Biochemist: The target is a GNAT family acetyltransferase from Peptostreptococcaceae: MLIRNVKESDFEEIYSFVKTAFETAKNSTGNEREFVSEIRNKDTYIPECEFVAEKDGKIIGHVILSKLDIETDDGEVFHGVRVEQIVVAEDERDNRLGGMLICNACMMAAELGYPGAFVVGYPEYFGKFGFIETAEYDIENVSGIDDKLVLACPTCTGGFRGIKGKVNL

The starting binder is a nanobody: QLQLVESGGGLVQAGGSMRLSCAASGSISTYGSGWHRQAPGKQRELVAAINDVRTNYDDSVKGRFTISRDNTKNTVYLQMNSLKVEDTAVYYCARIIRLANGNSYYWGQGTQVTVSS

Structure prediction before any mutation:
């Protein structure tokens, strides 16, 4: 199994993979593969933080991140990232593959100068990867989403040190 | 905390039109909104969805139904034209919260639409 950055030659396979992964999901809107294309077309897209997991020449996992700027209470800007989407093949569904994808993306984000990551997701899943409610880092959730679903994790030691602000995901 | 209130349902003749509204107690622009329907004895199914980028329609309603929204009023609409008896169902509006690995839904209580022949 190999985790690597996405290349343009992967795009068709990624679209097929995401479509297949969501065909069995009862809460699918049918737009999930188009969402990846939308993220790539925004100026917040971070190509270096898009990864796939590959096994036997096939994509079995995908993660994509975007830039997320937060205006802090002192009027500065915190330059973070958002984990926009993570998809793991049903038969590879365990915490290791998802965690390896997120870890690789967050390590690259830290290298690029993004000290914190945000996600909208269930704490039962993302908590295993170090994501906790943003309020634990003095970041108020103003997204209109239940606090327990709006989560953050530093990408480096002390990544949220001294920050106080509001996040709208 | 979020409340969704549907209105506009009722009885209509086949071939007629009807407009459903869904007022939300908070912003609807963040992720998405949708209309689903459940006919007697059937599973709830997506009718239409809208976000800040696009709309999506079930094939059975394309060309007849139009979803729209007014973000300043936190309201989502479903314009239903050329109604058929098969469109008879309870219509639910939804706020769609996109998670990194799926979706979560907040539902309204539903409004009955009945199309008579």
């Amino acid at each position: 199994m190999l985790i690597r950055n996405v290349k343009e030659s992967d795009f068709e396979e990624i679209y097929s993979f995401v479509k297949t992964a969501f065909e069995t999901a009862k809460n699918s809107t049918g737009n999930e593969r188009e969402f990846v294309s939308e993220i790539r077309n925004k100026d917040t897209y971070i190509p270096e933080c898009e990864f796939v997991a590959e096994k036997d020449g096939k994509i079995i996992g995908h993660v994509i991140l975007s830039k997320l700027d937060i205006e802090t209470d002192d009027g500065e800007v915190f330059h973070g990232v958002r984990v926009e989407q993570i998809v793991v093949a049903e038969d590879e569904r365990d915490n290791r593959l998802g965690g390896m994808l997120i870890c690789n993306a967050c390590m690259m984000a830290a290298e690029l100068g993004y000290p914190g990551a945000f996600v909208v997701g269930y704490p039962e899943y993302f908590g295993k990867f170090g994501f906790i409610e943003t309020a634990e880092y003095d970041i108020e959730n103003v997204s209109g989403i239940d606090d327990k679903l709006v989560l953050a994790c530093p990408t480096c030691t002390g990544g949220f040190r001294g920050i106080k602000g509001k996040v709208n995901l | 905390q979020l409340q969704l209130v549907e209105s506009g349902g009722g009885l209509v003749q086949a071939g007629g039109s009807m407009r459903l509204s869904c007022a939300a107690s908070g912003s609807i622009s963040t992720y998405g909104s949708g209309w689903h329907r459940q006919a007697p004895g059937k599973q709830r199914e997506l009718v239409a969805a809208i976000n800040d980028v696009r709309t999506n329609y079930d094939d059975s309603v394309k060309g007849r139904f139009t979803i729209s929204r007014d973000n300043t009023k936190n309201t989502v609409y479903l314009q239903m034209n050329s109604l058929k008896v098969e469109d008879t169902a309870v219509y639910y509006c939804a706020r769609i919260i996109r998670l990194a690995n799926g979706n979560s839904y907040y539902w309204g209580q539903g409004t009955q639409v009945t199309v008579s022949s």

Where do they meet?

Structural biologist: The binder's CDR3 reaches among target Q85, I86, V120, Y122 and F126, while CDR2 lies beside target T29, E34 and E38. All structures and binding outcomes here are computational predictions, presumably reasonable but not measured. Numbering is sequential along each chain, rather than by an antibody scheme.

Biochemist: The first trial makes I96Y, R98Y and L99I. Binder I96 touches target T29, R98 meets target F35 and Q85, and L99 lies along target V120 to Y122. Would you expect these replacements to help engagement?

Structural biologist: No, they should hinder it. No reliable pose emerges, so contacts cannot identify the culprit. The starting design remains the parent, on which the next trial builds.

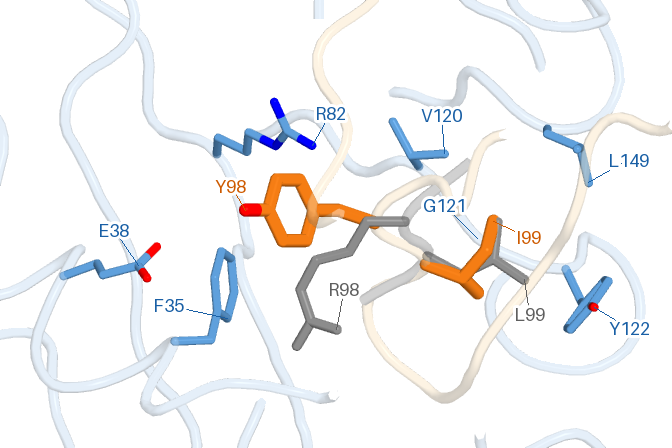
R98Y and L99I near target F35, V120 and Y122, with old side chains gray, new ones orange and target residues blue. Throughout, dashed lines are the polar contacts of just the one model drawn; the discussion ignores those that don't recur across predictions.

Biochemist: Binder N51 has no steady partner, and I97 touches target I145. Is the binder worse than the parent after N51F and I97V?

Structural biologist: No, it is predicted to bind better. F51 rests against target T29, while V97 keeps target I145. The added packing may explain the gain, though neither replacement is isolated. Both carry forward.

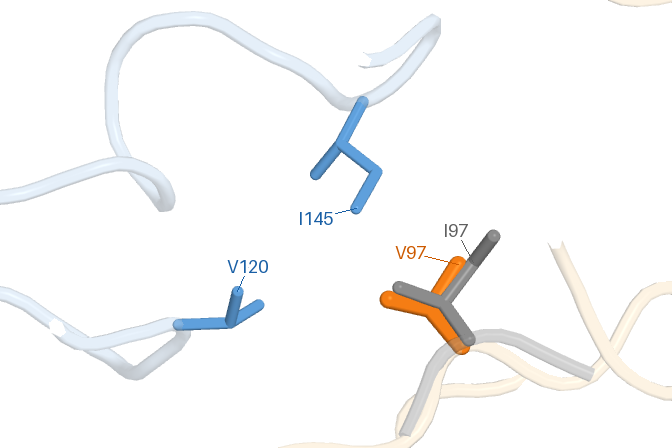
I97V beside target V120 and I145.

Biochemist: Binder N56 hydrogen-bonds to target T29's backbone, and N103 to target N27 and E32. How would N56K and N103L change engagement?

Structural biologist: They should leave it about unchanged. K56 keeps the backbone bond, but L103 only grazes target T29. CDR1 gains contacts along target S143 to I145 while some packing on target T29 and E38 disappears, perhaps an even trade. The parent stays.

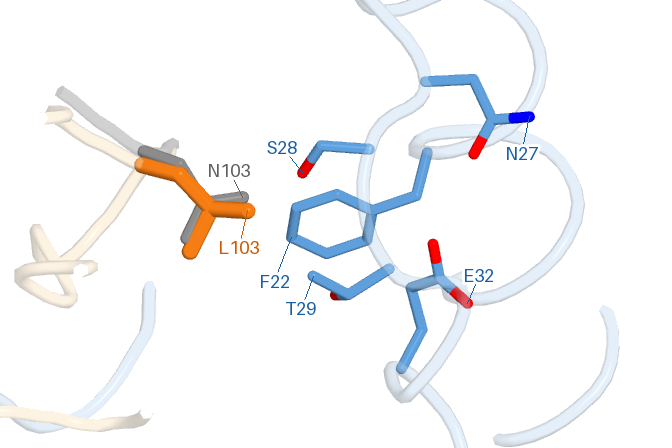
N103L near target N27, T29 and E32.

Biochemist: Binder R95 bonds to target G144's backbone, while G102 and Y105 skim target N27 and nearby residues. What is your verdict on R95V, G102I and Y105G?

Structural biologist: Very unfavourable; predicted binding drops sharply, and the parent stays. The pose is uncertain. Valine cannot make arginine's side-chain bond, and isoleucine may crowd glycine's space, but these are guesses.

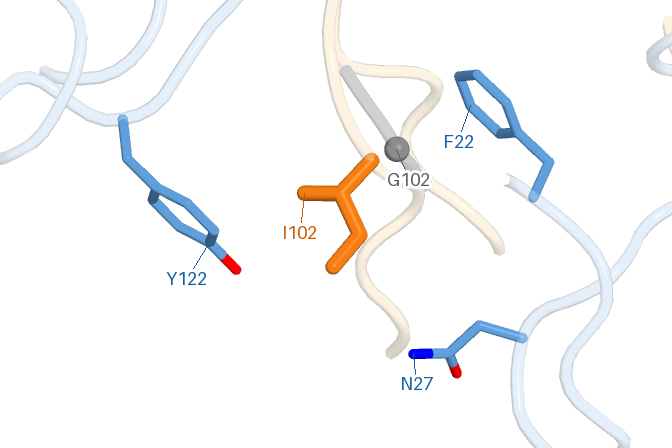
G102I near target F22, N27 and Y122.

Biochemist: Binder R54 forms a salt bridge with target E38, I96 touches target T29, and N101 meets target I86 and F126. Do R54Y, I96F and N101S make it stickier?

Structural biologist: No, less sticky in the prediction, so none is kept. Y54 hydrogen-bonds to target E38 and F96 retains target T29, but S101 scarcely reaches its neighbours and binder F51 loses target T29. Looser packing may be the cost.

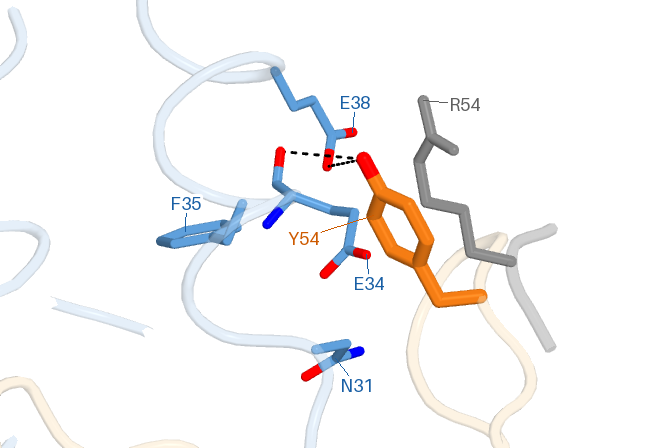
R54Y near target E34, F35 and E38.

Biochemist: Binder A49 touches target T29, and S104 bonds to target Y122. Binder A100 sits against target F126, its backbone bonded to those of target I86 and V120. Would you expect A49T, A100L and S104Y to help?

Structural biologist: No, they should hinder engagement severely, and the parent stays. There is no dependable pose. Backbone pairing holds A100 close to the target, so leucine may not fit.

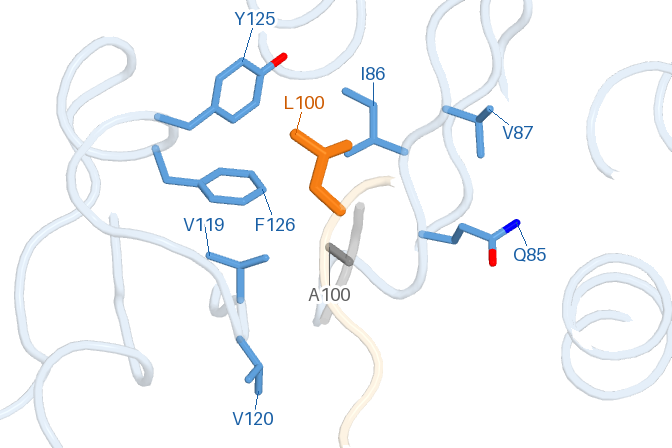
A100L among target I86, V120 and F126.

Biochemist: Binder R54 pairs with target E38, R98 meets target F35 and Q85, and A100 makes those backbone bonds. Is predicted binding worse after R54Y, R98L and A100M?

Structural biologist: Yes, it is expected to be far worse, with no trustworthy pose. Crowding at binder position 100 is again plausible, as is the loss of R98's contacts. None carries forward.

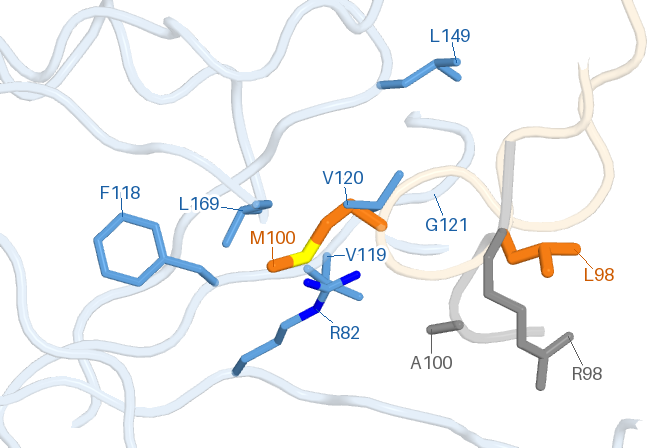
A100M and R98L, laid onto the parent's pose, near target R82, V120 and L149.

Biochemist: How would R54S, N56K and S104F change engagement? The old residues bond to target E38, T29 and Y122, respectively.

Structural biologist: They are expected to strengthen it. F104 lies against target Y122 and L149, K56 keeps its backbone bond, and S54 has no steady partner. CDR1 gains contacts along target S143 to I145, but those also appear in the neutral trial containing N56K. That suggests the new aromatic packing matters, without proving it. All three enter the parent.

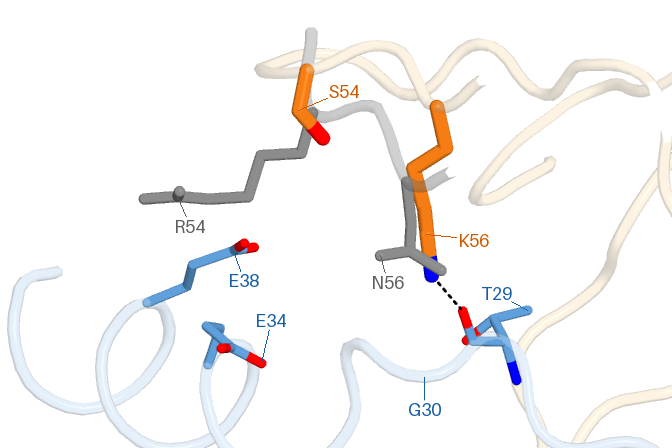
N56K and R54S near target T29, G30, E34 and E38.

Biochemist: Binder G102 brushes target F22, and Y106 hydrogen-bonds to target D146's side chain and backbone. What verdict would you give G102E and Y106F?

Structural biologist: Strongly unfavourable; modelled binding falls steeply, and the parent stays. No pose is reliable. Phenylalanine lacks the bonding hydroxyl, and binder position 102 may need glycine's smallness or flexibility. Either could matter.

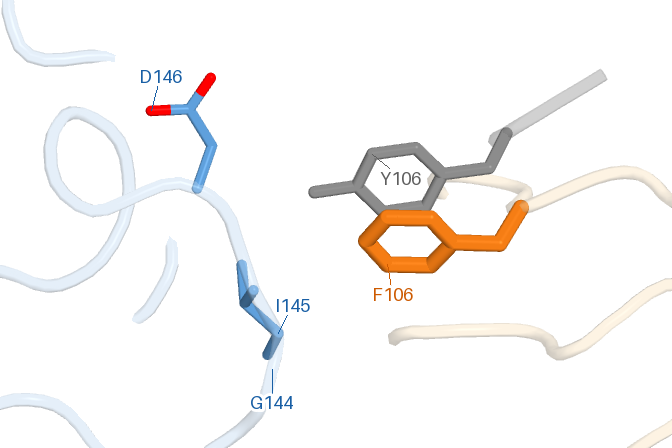
Y106F beside target G144, I145 and D146.

Biochemist: Binder R98 now meets target N31 and F35, N101 touches target I86 and F126, and F104 contacts target Y122 and L149. Do R98F, N101Y and F104M make it stickier?

Structural biologist: No, it is predicted to be far less sticky, so they are dropped. Without a convincing pose, the contacts cannot say which replacement does the damage.

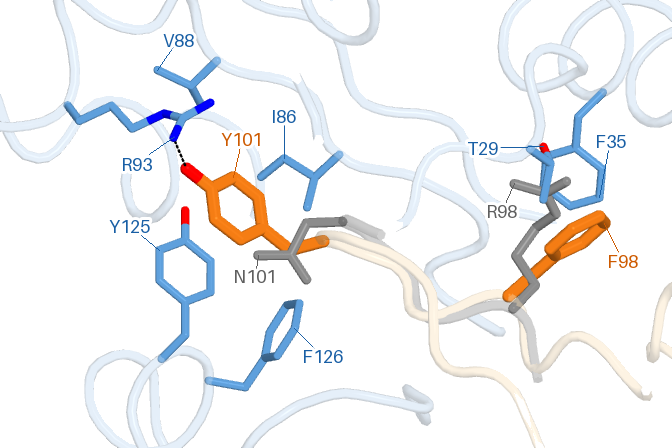
R98F and N101Y near target F35, I86 and F126.

Biochemist: Binder S29 pairs backbones with target S143, D52 has no stable contact, and N103 bonds to target N27 and E32. Would you expect S29K, D52S and N103L to help?

Structural biologist: Yes, they should help. K29 bonds to target N168's backbone and touches L169, S52 bonds to target E38, and L103 leans on target N27. Removing aspartate's negative charge may ease the approach to the target's acidic helix, although the credit cannot be divided. This becomes the parent.

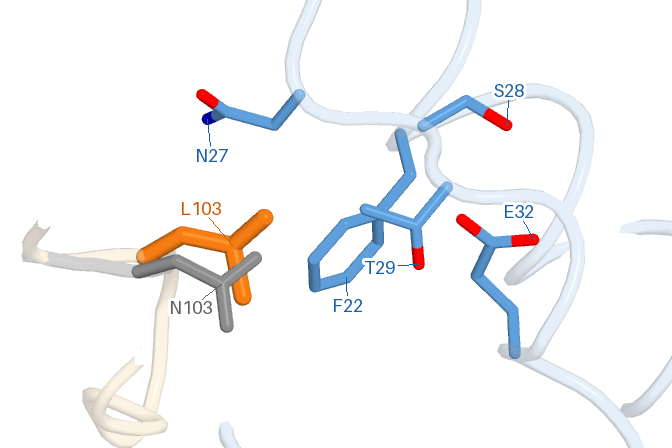
N103L near target F22, N27 and E32.

Biochemist: Binder K29 holds target N168 and L169, and Y106 bonds to target D146. How would K29V and Y106E change engagement?

Structural biologist: They are expected to weaken it. Neither new residue finds a lasting contact. Valine lacks lysine's reach, and target D146 may repel the glutamate. The parent stays.

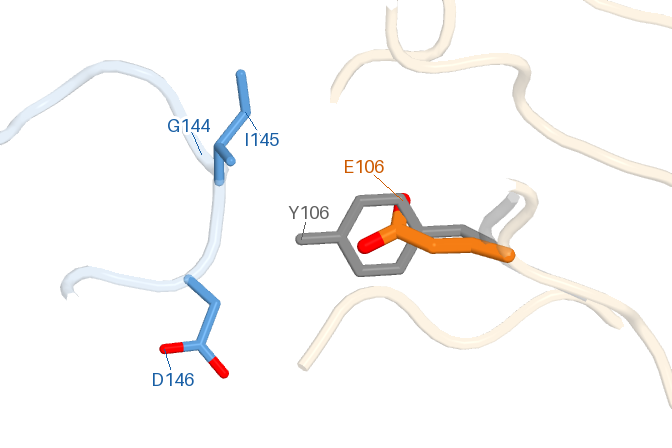
Y106E beside target G144, I145 and D146.

Biochemist: What about K29T, Y31T and N101I? Binder K29 meets the target's C-terminus, Y31 touches target N31 and F35, and N101 touches target I86 and F126. Your verdict?

Structural biologist: Very unfavourable; computed binding goes far down. I101 adds target Y125, but binder T29 only brushes target S143, binder T31 has no steady partner, and CDR2 loses contacts. The shorter CDR1 side chains may loosen that flank. None is kept.

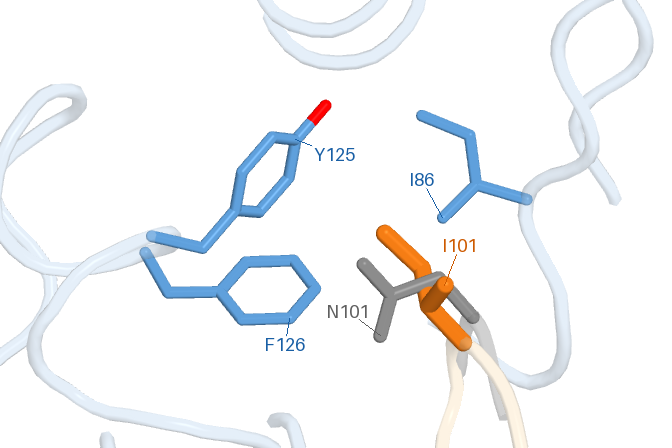
N101I against target I86, Y125 and F126.

Biochemist: Binder F51 rests on target T29 and N31, and F104 on target Y122 and L149. Do F51S and F104Y make it stickier?

Structural biologist: No, it is predicted to be less sticky. Y104 keeps its packing and adds a bond to target D146, but S51 hardly reaches the target, and binder S52 loses its bond to target E38. Losing the CDR2 ring may outweigh the new bond. The parent stays.

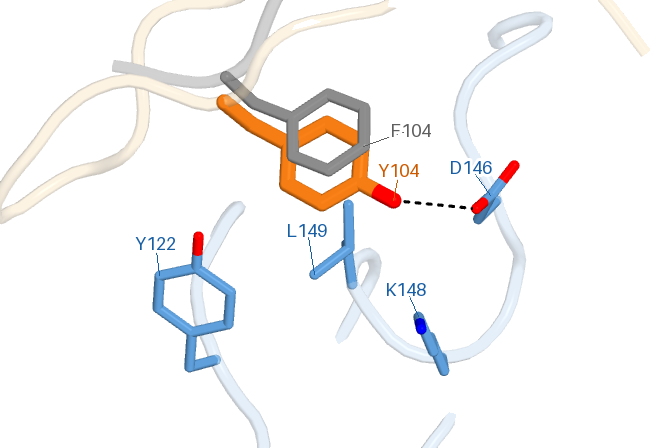
F104Y near target Y122, D146 and L149.

Biochemist: Binder K29 meets target N168 and L169, F51 meets target T29 and N31, and A100 nestles against target Q85 and F126. Is modelled binding worse after K29Q, F51L and A100G?

Structural biologist: Yes, far worse in the prediction, so they are dropped. Q29 and L51 retain their partners, and G100 keeps the backbone bonds but loses alanine's packing. The missing methyl and added flexibility may be responsible, though binder V53 and S54 also lose contacts.

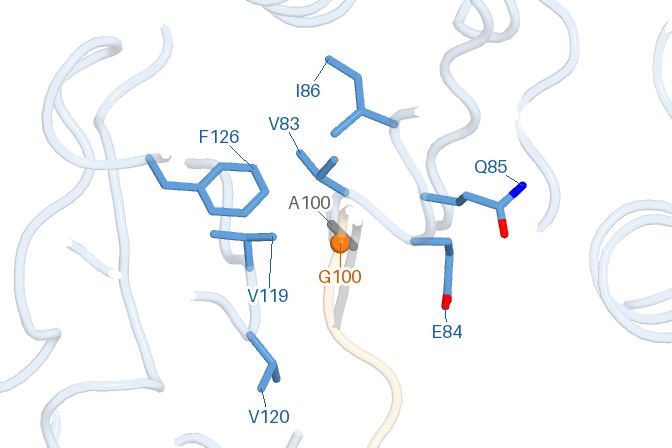
A100G among target Q85, I86, V120 and F126.

Biochemist: Which design is best overall?

Structural biologist: The current parent, carrying S29K, N51F, D52S, R54S, N56K, I97V, N103L and S104F. It is predicted to bind far better than the start, with a confidently modelled interface: QLQLVESGGGLVQAGGSMRLSCAASGSIKTYGSGWHRQAPGKQRELVAAIFSVSTKYDDSVKGRFTISRDNTKNTVYLQMNSLKVEDTAVYYCARIVRLANGLFYYWGQGTQVTVSS

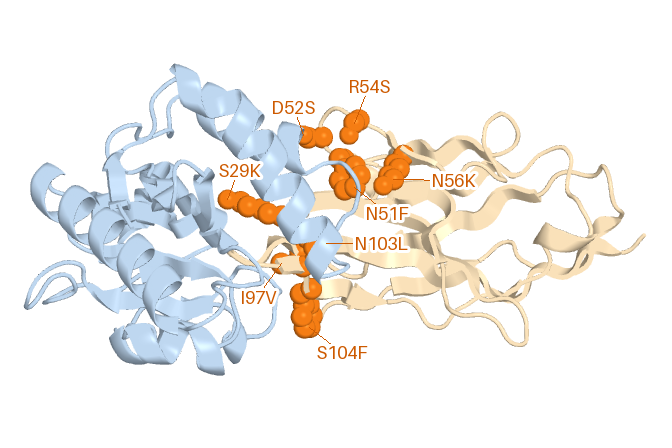
The whole final complex, target pale blue and binder pale orange, with side chains that differ from the start as orange spheres.

Biochemist: What does this target want from a binder?

Structural biologist: The predictions favour a CDR3 with A100 pairing its backbone with target I86 and V120. Around it, they favour binder R98 against target F35 and Q85, L99 along target V120 to Y122, N101 against target F126, an aromatic ring at 104 on target Y122 and L149, and Y106's hydroxyl at target D146.

On the binder's flanks, they favour a long K29 reaching the target's C-terminus, aromatic residues at 31 and 51, and small, neutral, polar residues at 52 and 54 near the target's acidic helix.

Since every trial combines replacements, these preferences are inferences. The predictions argue against enlarging or shrinking binder A100, replacing R98 or N101, adding bulk at G102, or placing a negative charge opposite target E38 or D146.